A nanobody against a molybdopterin synthase sulfur carrier subunit

A glutamate in a surface loop is the most distinctive residue of this site, a negative charge beside a patch of hydrophobic side chains. It belongs to the molybdopterin synthase sulfur carrier subunit from Myxococcales, against which a nanobody was varied. Every structure and every change in binding described here came from computation, with nothing measured.

Target sequence: MTSTTDAPTTDPRDTASGGREVQVLYFAALREQVGRAEEQLTLPAGEVRVAELVRLLEAKHPQLRLDAVRVALNEEFADASAPVAPGDVVALIPPVSGG

Starting nanobody: EVQLLESGGGLVQPGGSLRLSCAASGRTDDIFAMGWFRQAPGKGREFVATIGWHVGKTYYGDSVKGRFTISRDNSKNTAYLQMNSLRAEDTAVYYCAAQLPYHRAYYRAELYDYWGQGTQVTVSS

Predicted starting complex, target first:
């Protein structure tokens, strides 16, 4: 049985920097502390969970305190054990500050 | 503050369509989701639809699934509700609402932080 030609044009892993990025969104006071509303973050190799992602962000931004921050993955709240995948949108949501 | 302005309501026959718009203005940078609730006379506000502002996940009330479609245009800070196959029971004041990121439940009206003034939709022959 002859078959169609195999012509994959790109492997997701052929992108420069590895293609292992997530978009981080900073809300309220976090946005002010970081100085930006969002950034791209490259994940380390292997499985990454929310807890590890938080530690990476704290290391990258030493002024941040994320221990009371809630995390939403793709607009759903997630706990510390939830897996983080390339392409995810990660929202960092500080405690309610008034209003 | 965030101000929400609805438009697109009106009178339509059963089976017809309307498209509602909700334009957000003011300090919109903390909006997490925008949605629609409706209130028929003598009833509480019923959840209609919500869309997440950054990823665009959509949620619908059971009574409108398959007939209504929520969408957004972030460049205009505007959400849209396309209402098809309208029925008499869809008659209500439709309110646009915006949710800040502090809440878990998208379907509970009390967890929305900003509200429009409402637009009347009347489905009548």
């Amino acid at each position: 049985m002859t078959s169609t030609t195999d012509a994959p044009t790109t492997d997701p892993r052929d992108t420069a920097s590895g293609g292992r990025e997530v978009q981080v969104l900073y809300f309220a006071a976090l946005r002010e502390q970081v100085g930006r509303a969002e950034e791209q973050l490259t994940l380390p190799a292997g499985e990454v969970r929310v807890a590890e992602l938080v530690r990476l962000l704290e290391a990258k931004h030493p002024q941040l305190r994320l221990d009371a921050v809630r995390v939403a993955l793709n607009e759903e709240f997630a706990d510390a054990s939830a897996p983080v995948a390339p392409g995810d949108v990660v929202a960092l949501i500080p405690p309610v500050s008034g209003g | 503050e965030v101000q929400l302005l609805e438009s697109g309501g009106g009178l339509v026959q059963p089976g017809g369509s309307l498209r509602l718009s909700c334009a957000a203005s003011g300090r919109t940078d903390d909006i997490f989701a925008m949605g629609w609730f409706r209130q028929a006379p003598g009833k509480g506000r019923e959840f209609v639809a919500t869309i997440g502002w950054h990823v665009g996940k959509t949620y619908y009330g059971d009574s409108v699934k398959g007939r209504f479609t929520i969408s957004r245009d972030n460049s205009k800070n505007t959400a849209y509700l396309q209402m098809n196959s309208l029925r008499a029971e869809d008659t209500a004041v439709y309110y646009c609402a915006a949710q800040l990121p502090y809440h878990r439940a998208y379907y509970r009206a009390e967890l929305y932080d900003y509200w429009g003034q409402g637009t009347q939709v009347t489905v009548s022959s």

Numbering runs sequentially along each chain and follows no antibody scheme. The glutamate is target E75, and in the starting model it accepted hydrogen bonds from the backbone of binder residues 53 to 57 in CDR2. Binder F32, H54, P101 and Y102 covered the hydrophobic patch of target L25, F27, I93 and V96, while binder D29 and D30 paired with target R31. Each variant was built on the best design so far, the baseline, and compared with it.

The G52D variant's affinity was estimated to be far lower than the baseline's. Binder G52, in CDR2, had only grazed target E75, and with aspartate there the complex could not be modelled reliably. A carboxylate beside the glutamate would plausibly repel it and disturb the loop that held it.

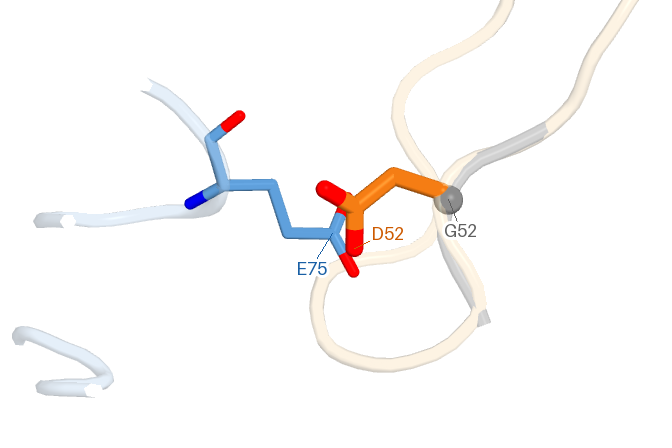
G52D laid onto the baseline pose near target E75, with the old side chain gray, the new one orange and target residues blue. Dashes in these pictures mark polar contacts in a single prediction; the text counts only contacts that most of the models share.

Y102F/R104P, in CDR3, was predicted to make the binder less potent. Binder Y102 had rested against target I93 and V96, and R104 against target F77, close to the like charge of R70. No dependable pose emerged. The lost hydroxyl or a backbone constrained by proline could have been responsible.

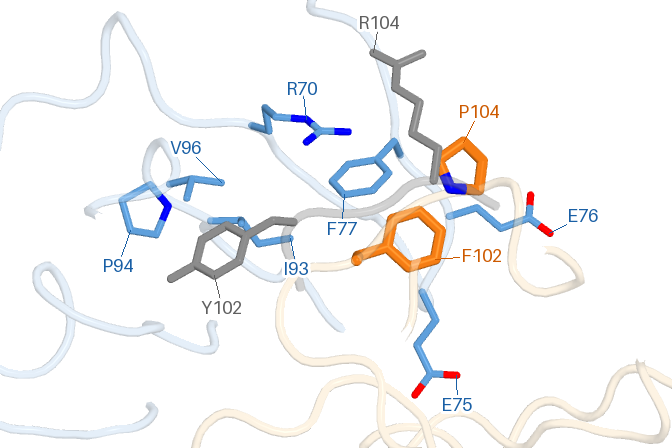
Y102F/R104P laid onto the baseline pose, with target R70, F77, I93 and V96 among the residues shown.

Our calculations indicated that Y102I disfavored complex formation. The binder's placement again became uncertain. Isoleucine is hydrophobic, like target I93 and V96, but a short, branched side chain may have been a poor substitute for the flat ring that had covered them.

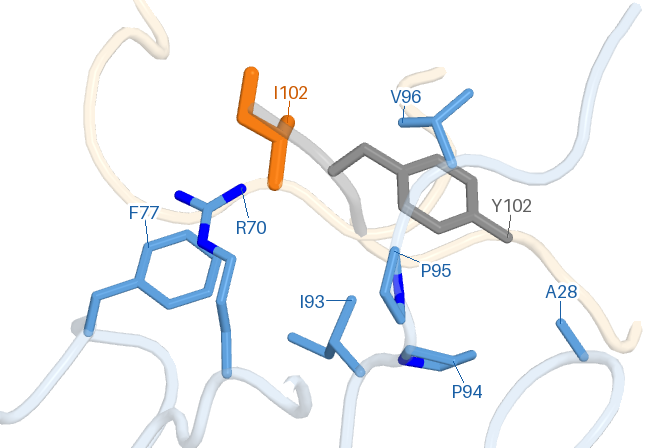
Y102I laid onto the baseline pose near target F77, I93, P94 and V96.

For H54R/G56D, modelled binding deteriorated sharply. Binder H54 had lain against target L25 and F27, and both mutated positions had given backbone hydrogen bonds to E75. The variant had no trustworthy pose. Arginine over a hydrophobic patch and aspartate near a glutamate both looked unfavorable, but their effects could not be separated.

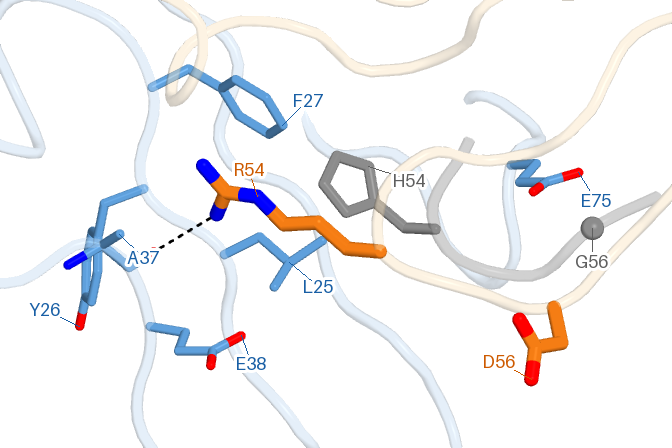
H54R/G56D with target L25, F27, E38 and E75.

The Y59H variant's affinity was estimated to be close to the baseline's, and it was not kept. Binder Y59, in CDR2, had only brushed target E76, and the histidine made no persistent contact, so little seemed to be gained or lost.

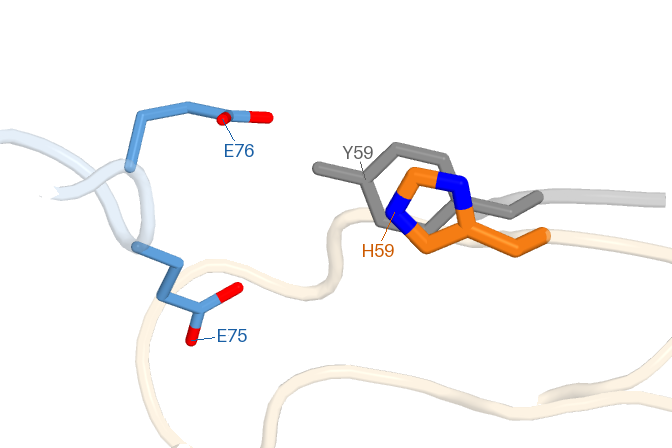
Y59H with target E75 and E76.

G52K was expected to leave the binder much less potent. Lysine might have complemented target E75, which the glycine had scarcely reached, yet no reliable complex formed in the model. Since both charges had now fared badly here, repulsion could not be the whole explanation, and the surrounding loop may not have readily accommodated a side chain.

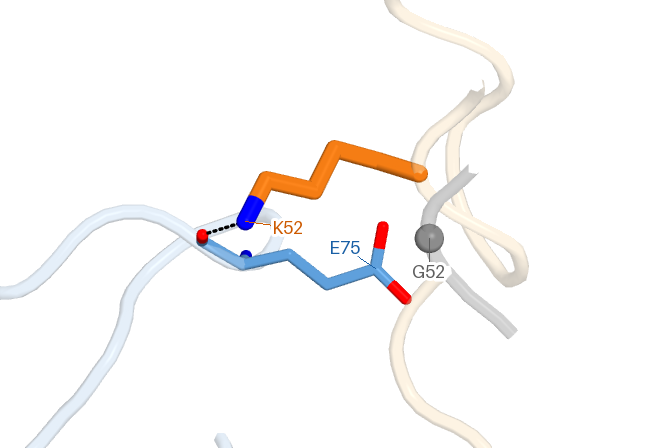
G52K beside target E75.

Our calculations indicated that R104M favored complex formation, and it became the baseline. The arginine had touched target F77 but put a positive charge near target R70. Methionine kept F77 and added A72 and E76, so the gain probably came from relieving repulsion and fitting a neutral, flexible chain to the surface. Elsewhere, binder D30 settled against target F27, and binder K57 exchanged its backbone hydrogen bond to E75 for a bond to the backbone of target N74.

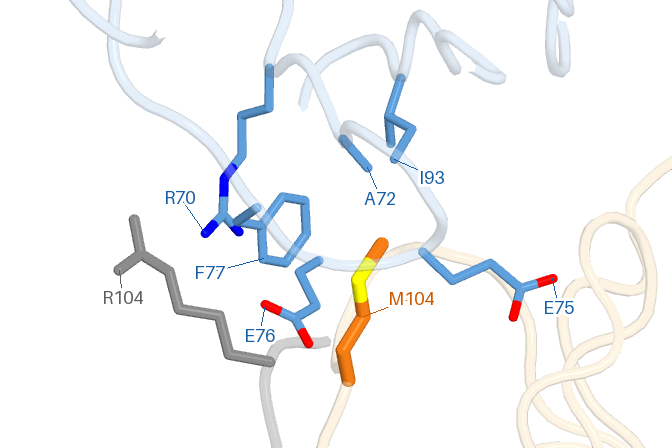
R104M with target R70, A72, E76 and F77.

For Y59H/L111D, predicted binding improved, and both mutations were carried forward. Neither binder position, 59 in CDR2 or 111 in CDR3, held a lasting contact before or after. Binder K57 returned from target N74 to its backbone bond with E75, and binder D29 lost its close packing with target R31. These shifts did not explain the gain. Y59H alone had been neutral, which hinted at L111D, but that test had used an earlier baseline.

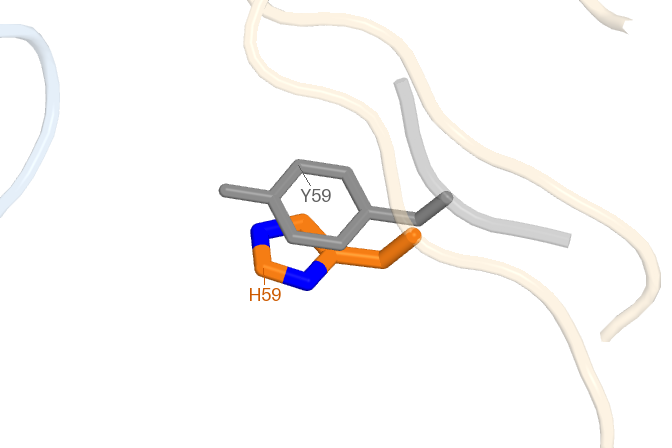
Y59H from the Y59H/L111D variant, with no target residue near enough to draw.

The V55R/G56T variant's affinity was estimated to be far below the baseline's. Binder V55 had nestled against target N74, E75 and V89, and the backbone at both positions had bonded to E75. The pose was now undetermined. Arginine may have been too large for the valine's place, or threonine unable to adopt the glycine's conformation.

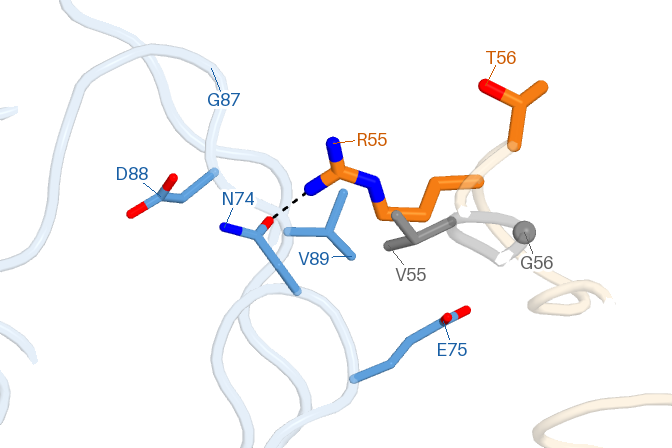
V55R/G56T with target N74, E75 and V89.

G52N was predicted to render the binder far less potent. The glycine's slight contact with target E75 gave way to a complex that could not be placed with confidence. Asparagine is uncharged, which again suggested that this loop, in its existing surroundings, was sensitive to more than charge.

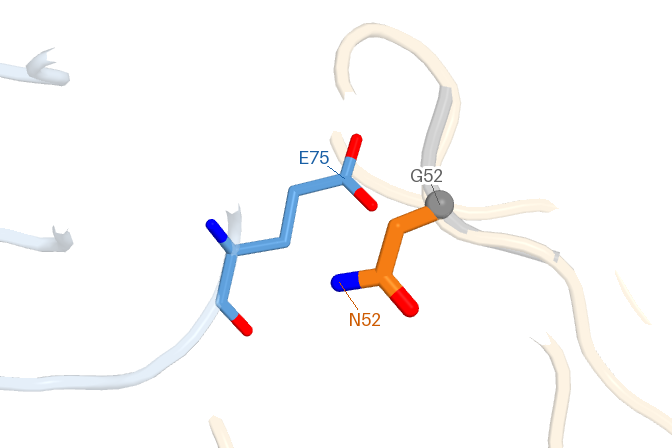
G52N laid onto the baseline pose beside target E75.

Our calculations indicated that G52N/V55H strongly disfavored complex formation. The mutations replaced the glycine next to target E75 and the valine against N74 and V89, and no credible pose resulted. G52N alone had already cost heavily, so all that could be said of the histidine was that it offered no rescue.

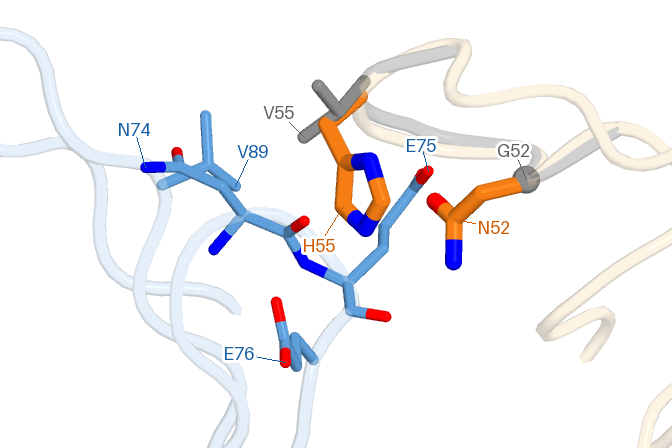
G52N/V55H laid onto the baseline pose near target N74, E75, E76 and V89.

For G56Y/K57N, computed binding deteriorated greatly. Both binder residues had given backbone hydrogen bonds to target E75, and K57 had formed a salt bridge with E76. Y56 found no stable contact and N57 only skimmed E75. Binder H54 also lost its bond to E75, and D30 its contact with target F27. The loop's hold on the acidic pair had apparently loosened, through either mutation or both.

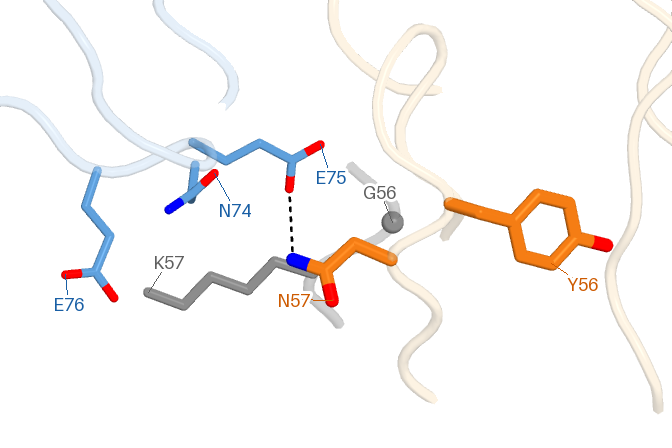
G56Y/K57N with target N74, E75 and E76.

The D30A/G56D variant's affinity was estimated to be much lower than the baseline's. Binder D30, in CDR1, had touched target F27, hydrogen-bonded to the backbone of A28 and formed a salt bridge with R31. Alanine kept only glancing contacts with F27 and R31, and binder R27 came close to the like charge of target R31. In CDR2, D56 made no lasting contact, V55 and K57 lost their backbone bonds to E75, and H54 left target F27. With both loops disturbed, neither mutation could be singled out.

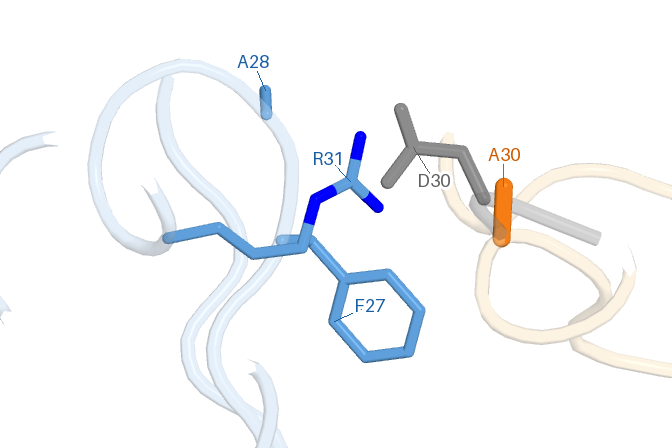
D30A from the D30A/G56D variant, with target F27, A28 and R31.

D30S was expected to make the binder far less potent. Serine only grazed target F27 and reproduced neither the bond to the A28 backbone nor the salt bridge with R31. Binder D29 picked up a salt bridge to R31, evidently without compensating. This single mutation suggested that the carboxylate was needed at position 30 itself, where it could reach both partners.

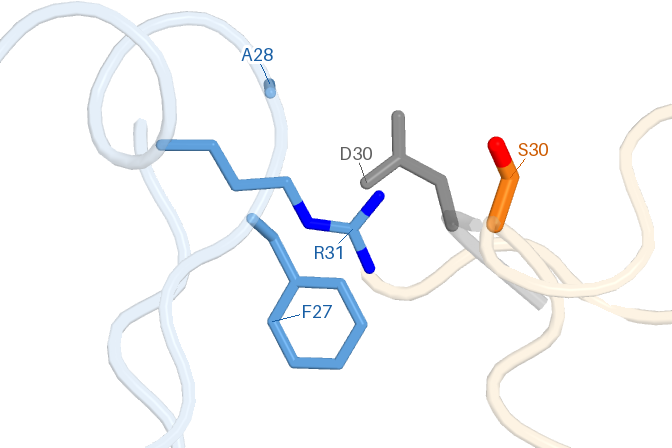
D30S with target F27, A28 and R31.

Our calculations indicated that A33R/G52N favored complex formation, and the pair entered the baseline. Binder A33, in CDR1, had made no steady contact, and G52 hardly any. Now R33 formed a salt bridge with target E75, N52 hydrogen-bonded to it, and binder K57 gained a salt bridge to it too. Binder W53 and H54 gave up their backbone bonds to E75, while D30 left target F27 and D29 engaged target R31 more closely. G52N alone had been very costly on the same baseline, so the arginine probably enabled a new arrangement, with side chains taking over from backbone, in which asparagine had a place. A33R was never tested alone.

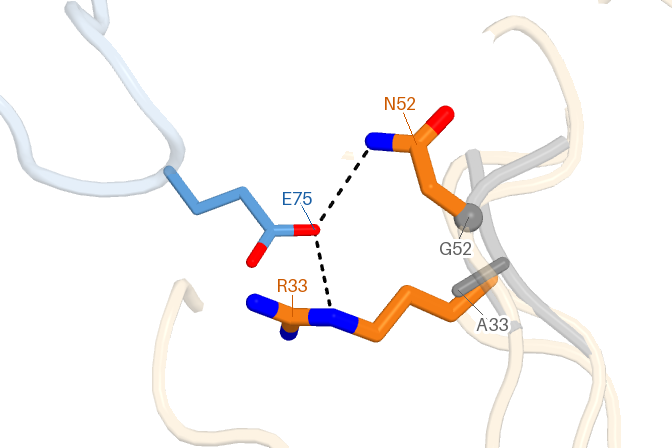
A33R/G52N around target E75, with the previous binder laid onto the new pose.

For F32W, predicted binding deteriorated. Binder F32, in CDR1, had sat against target F27 and E75, and tryptophan kept both while also reaching A91. The contacts did not account for the loss, although the larger ring may have crowded a space that phenylalanine already filled.

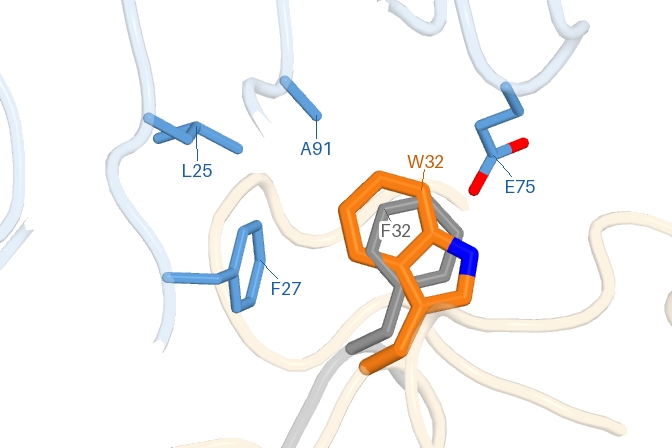
F32W with target L25, F27, E75 and A91.

The I31A/Y102H variant's affinity was estimated to be about the same as the baseline's, and it was not adopted. Binder position 31 only brushed target F27 with either side chain. H102 stayed against target V96 but lost I93, and binder D29 lost its salt bridge with target R31. Given the earlier result with isoleucine, a flat ring may have mattered more at 102 than hydrophobicity.

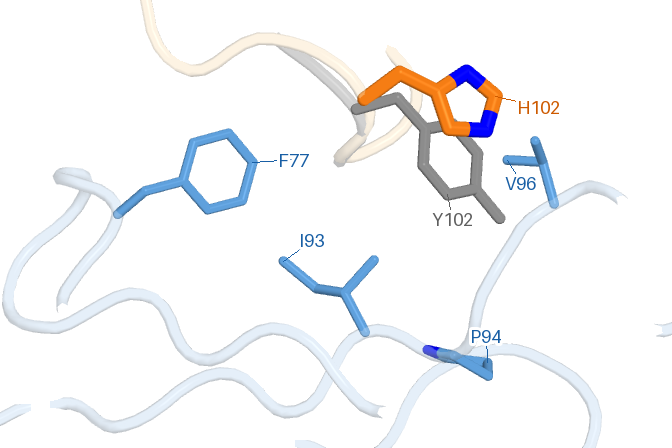
Y102H from the I31A/Y102H variant, with target F77, I93, P94 and V96.

D30I/Y102N was predicted to leave the binder much less potent. Isoleucine could make neither of D30's polar interactions with target A28 and R31, and only skimmed F27 and A28. Asparagine replaced the tyrosine's packing against target I93 and V96 with faint contacts to F77 and V96. Both losses fitted earlier results, though their shares were unknown.

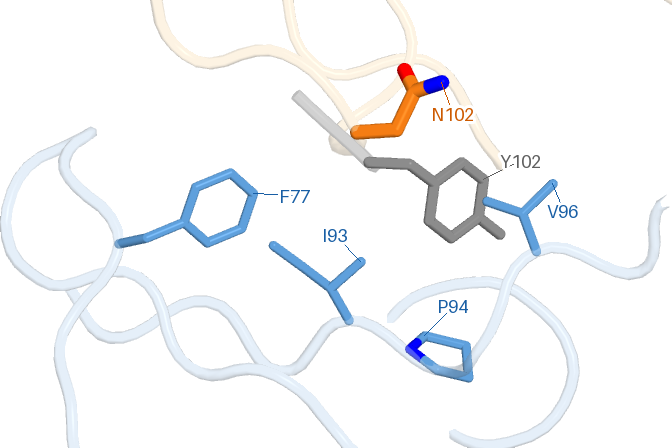
Y102N from the D30I/Y102N variant, with target F77, I93, P94 and V96.

The best design overall carried A33R/G52N/Y59H/R104M/L111D and was predicted to bind far better than the starting nanobody. In its confidently modelled interface, binder H59 also hydrogen-bonded to target E75, a contact not seen when that mutation was introduced.

Final nanobody: EVQLLESGGGLVQPGGSLRLSCAASGRTDDIFRMGWFRQAPGKGREFVATINWHVGKTHYGDSVKGRFTISRDNSKNTAYLQMNSLRAEDTAVYYCAAQLPYHMAYYRAEDYDYWGQGTQVTVSS

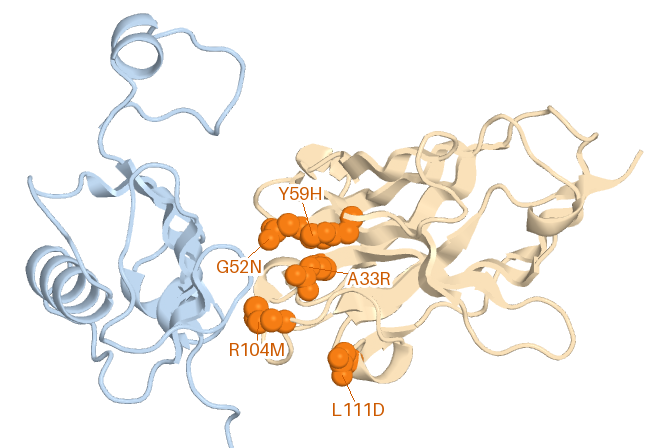
The final complex, with the target pale blue, the binder pale orange and the side chains that differ from the start as orange spheres.

The predictions favored a binder that surrounded target E75 with positive charges and hydrogen-bond donors, here R33, N52, K57 and H59. They also favored an aspartate at binder position 30, bridging target R31 and the A28 backbone, for which D29 was no substitute. The hydrophobic patch was well served by binder F32, H54, V55 and P101 against target L25, F27, V89 and I93, with a flat ring at 102 against V96. At 104, neutral methionine suited target A72 and F77 better than an arginine near R70.

The changes to avoid, by the same predictions, were removing the carboxylate at 30, enlarging F32 to tryptophan, putting a non-aromatic residue at 102, and replacing G52 without a supporting change such as A33R. Every variant that altered binder residues 54 to 57 also fared badly, though always with two mutations at once, so the results favored leaving that stretch of CDR2 intact.